Q: What is the target, and where does the binder sit?

A: It is bacterial inosine-5'-monophosphate dehydrogenase, an enzyme of guanine nucleotide synthesis. A 63-residue minibinder lays two helices across a mostly helical site of hydrophobic and charged residues.

Q: Here is the target sequence: MTVARILAEKGSSVITVSPDRTLDEAIHLLADKSIGAVVVTNADGTVAGIISERDIMRVLARHGGASFDERVSAHMTTKVVTCTRTATIEDVMETMTNGRFRHIPVCEEGKLVGMISIGDVVKRRIATVEAEHQAMRDYITMA

And the starting binder: MSEERKKILIKFIKNAIKNAQRNKRNLVVMAGGDEEKAKKLIKDYVEETQLEEFLKKVLKLLE

Predicted complex (target, then binder):
């Protein structure tokens, strides 16, 4: 199973925010869409960063709500690992495990085309394991 | 803070608590019974538990 297939199943739309928007705007977006992160994109469609629930919770813990009028760019994660549409679910799982990432933007030729979450991966991994168990049971019972 | 900002923050925090609980379950599945992977992910699991506890306290203060 590839990232391309996962994106086709979950939908092709990507939720993004500009680096010059405020944390308050990011909080509204995350809460309204019930999502854990949004990709921060430049005007040219390249990835500038990710702003996540964890980023905002760090701000809340350190400064309270006083910093919510600050820019997304001041608080976003800028060291972003991305993948392509041809990556396998196994490639993504290894990247998430080794790098401790919960979200990986999908890029083609430097432009954002989607995002994969740990929940997306886990859902498909469970389905794959179940299919393998069924195929093994079918093979054994044929004998 | 304004009442409007307070409402959205409560919604955000409630969602974040649910996501922390889900992340813990997702981390267990990611490990898949592999001891080496479990060791790599244990720090994340502890951090999600601490975050969930923190967020519950914040929610109680706001509500």
């Amino acid at each position: 199973m590839t990232v391309a297939r996962i994106l086709a199943e979950k939908g092709s739309s990507v939720i993004t925010v500009s680096p010059d928007r405020t944390l308050d705007e990011a909080i509204h977006l995350l809460a309204d869409k019930s999502i854990g992160a949004v990709v921060v994109t430049n005007a040219d469609g390249t990835v500038a960063g990710i702003i996540s629930e964890r980023d905002i919770m760090r701000v809340l813990a350190r400064h309270g709500g006083a910093s919510f009028d600050e820019r997304v760019s001041a608080h976003m994660t800028t060291k972003v690992v991305t993948c392509t549409r041809t990556a396998t679910i196994e490639d993504v799982m290894e990247t998430m495990t080794n790098g401790r990432f919960r979200h990986i933007p999908v890029c083609e030729e430097g432009k954002l085309v989607g995002m994969i979450s740990i929940g997306d991966v886990v859902k498909r991994r469970i389905a794959t394991v179940e299919a393998e168990h069924q195929a093994m049971r079918d093979y054994i019972t044929m004998a | 803070m304004s009442e409007e900002r307070k409402k959205i923050l409560i919604k955000f925090i409630k969602n974040a608590i649910k996501n922390a609980q889900r992340n813990k379950r997702n981390l267990v599945v990611m490990a898949g019974g592999d001891e080496e992977k479990a060791k790599k992910l244990i720090k994340d699991y502890v951090e999600e538990t601490q975050l969930e506890e923190f967020l519950k306290k914040v929610l109680k203060l706001l509500e």

How are edits judged?

A: Structures and effects alike are computed by comparing predicted interfaces, not measured. Each step edits the parent sequence, the best binder so far, and only improvements carry forward. Edited residues are the binder's, and the partners they touch are the target's.

Q: What does phenylalanine in place of Leu41 do?

A: Leu41, on the second helix, rests against the target's Thr97. The edit is predicted to be harmful. Phenylalanine finds no steady contact, suggesting that the ring fits poorly where leucine sat.

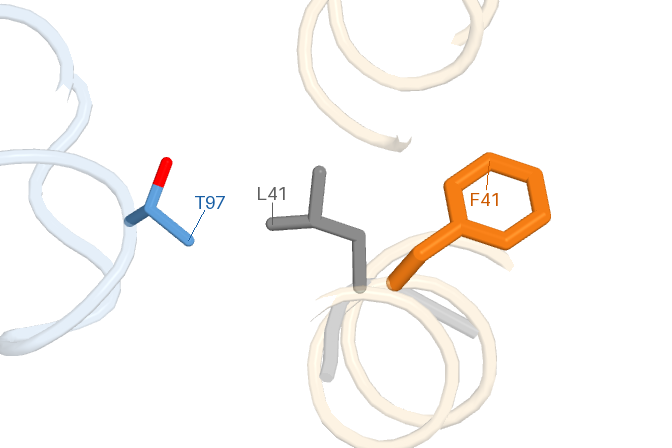
Phenylalanine (orange) in place of Leu41 (gray), beside the target's Thr97 (blue). Only one of the repeated predictions is pictured each time, with dashes for its possible hydrogen bonds; the description keeps to bonds found in a majority of the models.

Q: And leucine in place of Glu48?

A: This second-helix glutamate forms salt bridges with Arg54 and Arg102. Computed binding stays about level. Leucine loses both bridges but still lies against Arg102, and new packing elsewhere may compensate.

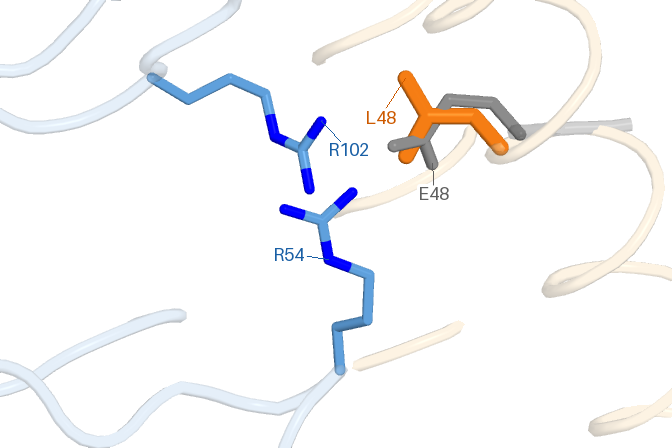
Leucine in place of Glu48, with target Arg54 and Arg102.

Q: What about phenylalanine in place of Leu9?

A: Leu9, on the first helix, touches Phe68. The modelled interaction gets stronger, and the edit enters the parent sequence. Phenylalanine reaches Ile27 and Leu60 as well as Phe68, so the larger side chain probably fills this hydrophobic patch more completely.

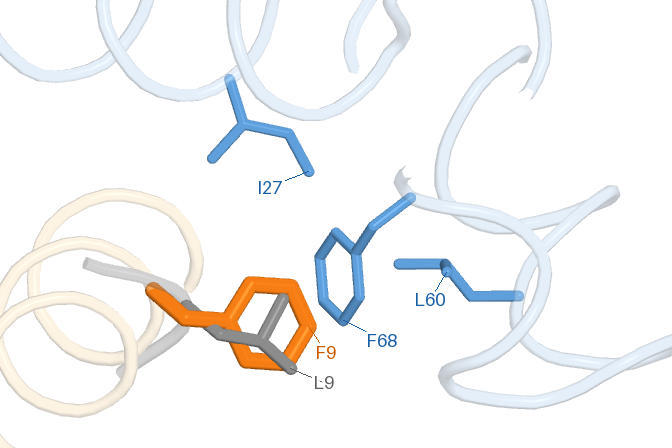
Phenylalanine in place of Leu9, with target Ile27, Leu60 and Phe68.

Q: How does asparagine in place of Lys43 fare?

A: Lys43, on the second helix, lies against Arg100, bringing two positive charges together. The predicted effect is neutral. Asparagine only grazes Arg100, so relief from repulsion may be offset by lost packing.

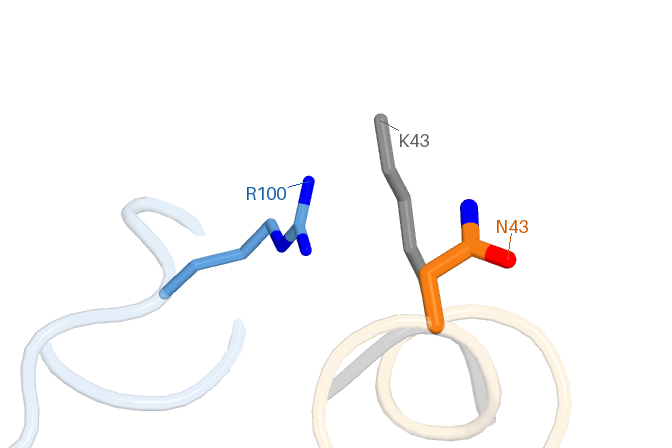
Asparagine in place of Lys43, with target Arg100.

Q: And methionine in place of Phe12?

A: From the first helix, Phe12 nestles among Ile27, Leu30, Glu53, Ile56 and Met57. Computed binding goes down. Methionine touches the same residues, but a flexible chain may fill this largely hydrophobic space less well than a rigid ring.

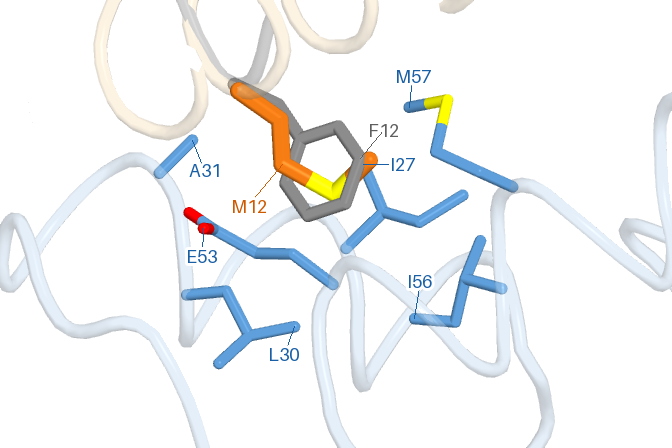
Methionine in place of Phe12, with target Ile27, Leu30, Glu53, Ile56 and Met57.

Q: What happens with tyrosine in place of Ala16?

A: Ala16, one turn along, sits against Glu53. The predicted effect is strongly negative. Tyrosine meets Arg54 and Met57 instead, while the binder's Phe9 loses Ile27 and its Lys11 loses Ala31. The bulky ring probably disturbs the seating of the first helix.

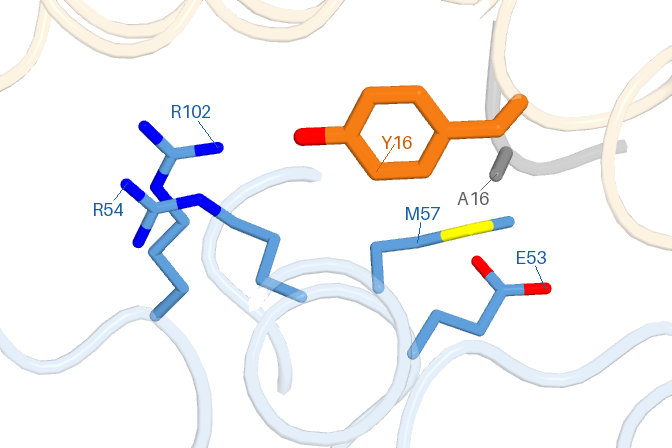
Tyrosine in place of Ala16, with target Glu53, Arg54, Met57 and Arg102.

Q: And tyrosine in place of Asn15?

A: This neighbouring asparagine hydrogen-bonds to the backbone of Ala31 and touches Ser34. The modelled interaction gets weaker. Tyrosine bonds to the backbone of Ser34 instead and contacts Ser34, Ile35 and Glu53. The wider contact apparently cannot replace the original hydrogen bond.

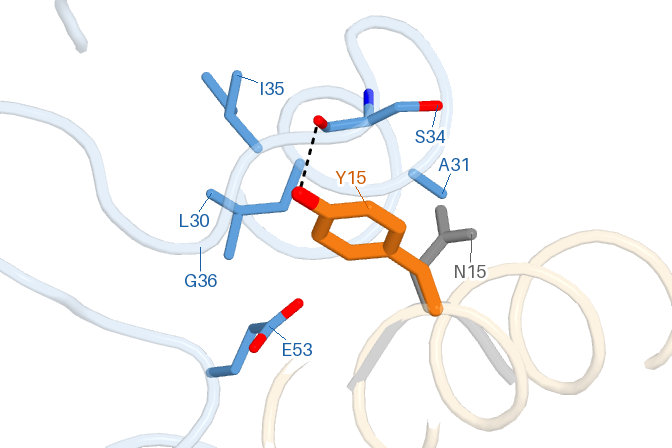
Tyrosine in place of Asn15, with target Ala31, Ser34, Ile35 and Glu53.

Q: What does glutamine in place of Met30 do?

A: Met30, far along the first helix, lies against Met93, Ile118 and Val122. This edit is predicted to be harmful. Glutamine keeps Ile118 and hydrogen-bonds to Thr97, but loses Met93 and Val122. A polar amide likely suits this greasy patch poorly.

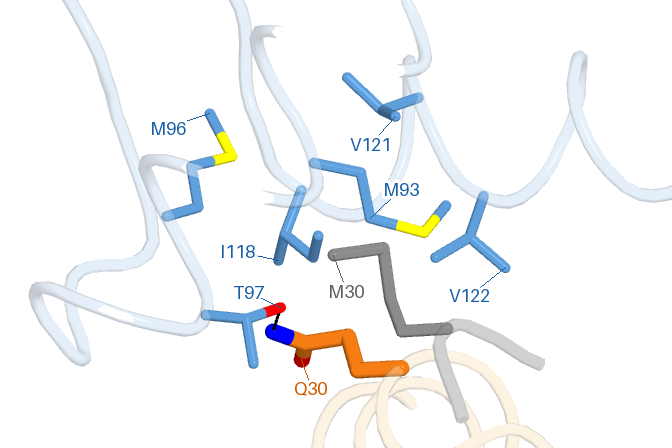
Glutamine in place of Met30, with target Met93, Thr97, Ile118 and Val122.

Q: How about phenylalanine in place of Leu51?

A: Leu51, on the second helix, contacts Arg54 and Met57. Computed binding goes up, so the parent sequence now carries both Phe9 and Phe51. The ring keeps the same partners, while the binder's Phe9 and Val58 gain contact with Met57. Closer packing around that methionine may explain the gain.

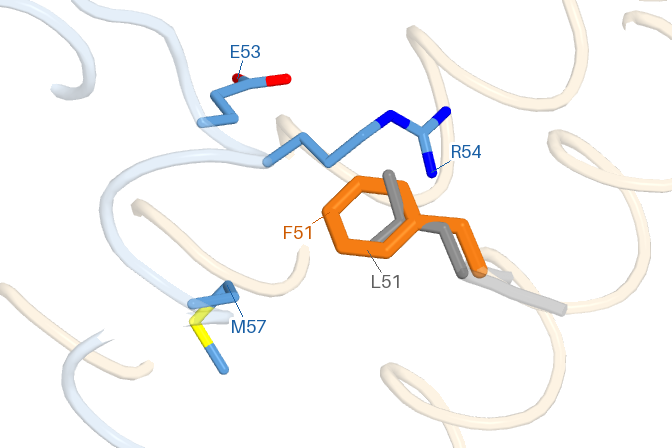
Phenylalanine in place of Leu51, with target Glu53, Arg54 and Met57.

Q: What does leucine in place of Glu48 do in this parent sequence?

A: Glu48 still pairs with Arg54 and Arg102. Again the edit is predicted to be harmless, with no gain to keep. Leucine retains packing against Arg102, and new contacts, including the binder's Asn23 with Arg102, may balance the lost salt bridges.

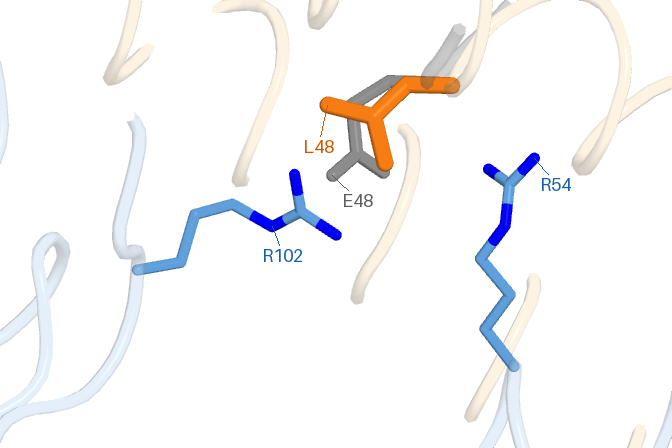
Leucine in place of Glu48, beside target Arg54 and Arg102.

Q: And glutamate in place of Asp44?

A: Asp44, on the second helix, forms salt bridges with Arg100 and Arg102, plus a backbone hydrogen bond to Arg102. The modelled interaction hardly changes. Glutamate keeps both bridges, which probably makes its extra length tolerable.

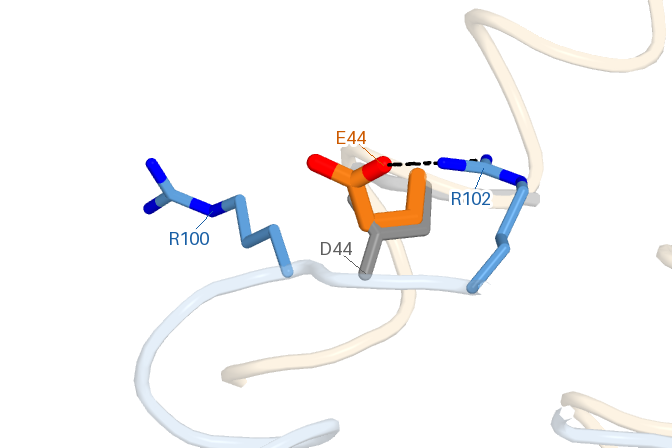
Glutamate in place of Asp44, with target Arg100 and Arg102.

Q: What about lysine in place of Arg5?

A: Early in the first helix, Arg5 forms salt bridges with Asp24 and Asp69 and touches Phe68. Computed binding holds about steady. Lysine merely brushes Asp24, suggesting that those bridges contribute little overall.

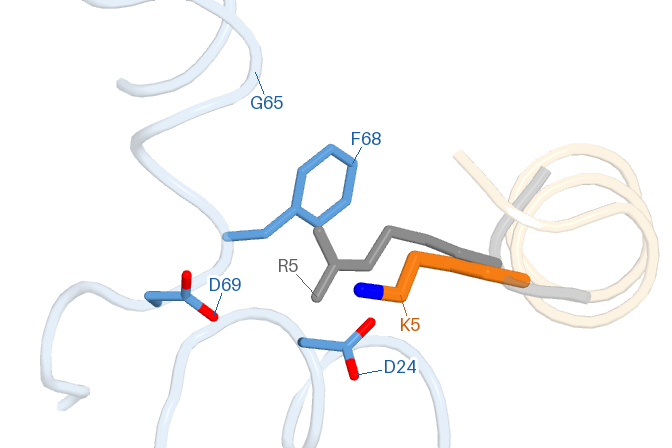
Lysine in place of Arg5, with target Asp24, Phe68 and Asp69.

Q: How does methionine in place of Leu27 fare?

A: The binder's Leu27, on the first helix, touches Ile118. The predicted effect is neutral. Methionine leaves Ile118 and only skims Arg102, so the original contact seems dispensable.

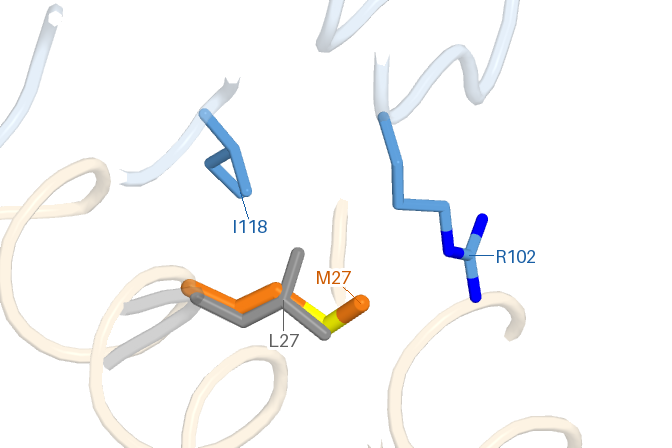
Methionine in place of Leu27, with target Arg102 and Ile118.

Q: And tyrosine in place of Asp44?

A: The aspartate pairs with Arg100 and Arg102. This step leaves computed binding about where it was. Tyrosine lies against both arginines and Ile118, and hydrogen-bonds to the backbone of Phe101 and Arg102. These contacts may stand in for the lost charge pairing.

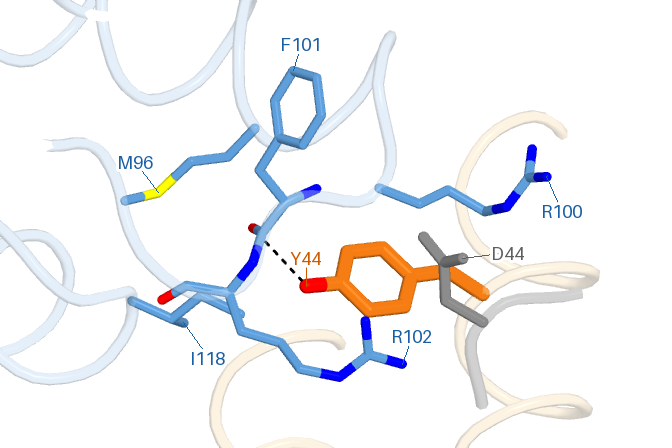
Tyrosine in place of Asp44, with target Arg100, Phe101, Arg102 and Ile118.

Q: What happens with tyrosine in place of Met30?

A: Met30 contacts Met93, Ile118 and Val122. The predicted effect is negative. Tyrosine keeps these, adds Val121, and hydrogen-bonds to Thr97 and the backbone of Met93. However, the binder's Asn26 loses Ile118 and its Leu41 loses Thr97, so the ring may make room for itself at their expense.

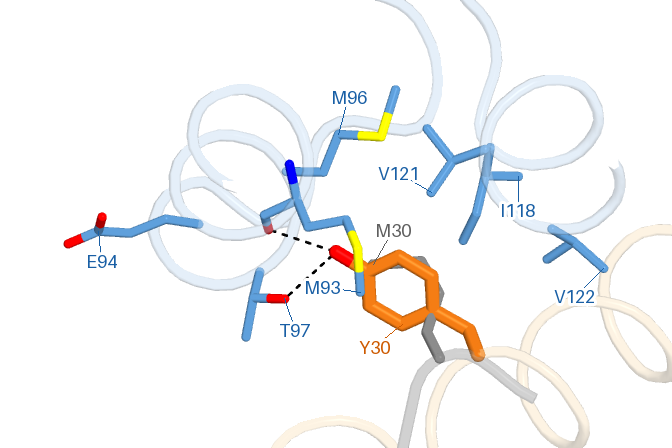
Tyrosine in place of Met30, with target Met93, Thr97, Ile118, Val121 and Val122.

Q: And aspartate in place of Glu48?

A: Glu48 bridges to Arg54 and Arg102 and also rests against the latter. The edit is predicted to be harmless, but no better. The shorter acid keeps both bridges. Together with the leucine results, this suggests a tolerant position.

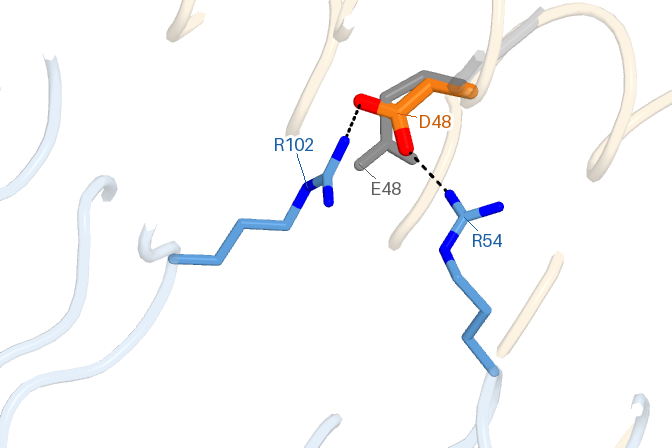
Aspartate in place of Glu48, with target Arg54 and Arg102.

Q: Which design comes out best overall?

A: The one with phenylalanine in place of both Leu9 and Leu51. It is predicted to bind better than the start, and its interface is modelled with confidence.

Its sequence is: MSEERKKIFIKFIKNAIKNAQRNKRNLVVMAGGDEEKAKKLIKDYVEETQFEEFLKKVLKLLE

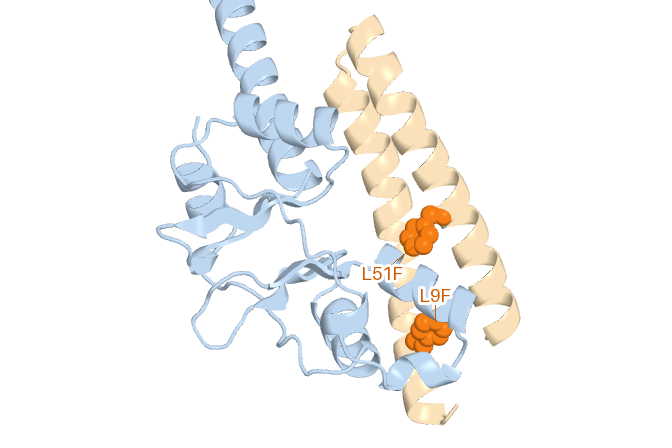
The final complex, with the target pale blue, the binder pale orange, and binder Phe9 and Phe51 as orange spheres.

Q: What does this target want from a binder?

A: The predictions favor aromatic packing on the target's hydrophobic surface around Ile27, Met57 and Phe68, supplied by phenylalanines at binder positions 9, 12 and 51. They also favor keeping the binder's small Ala16, its Asn15 for a hydrogen bond to the target backbone, Met30 against the patch around Met93 and Val122, and Leu41 beside Thr97.

Binder positions 5, 27, 43, 44 and 48 tolerate the edits tried, even where salt bridges are lost. The things to avoid are bulky rings at 15, 16, 30 and 41, a polar amide at 30, and trading the ring at 12 for a flexible chain. Extra contacts alone do not ensure stronger predicted binding, especially when other binder residues lose theirs.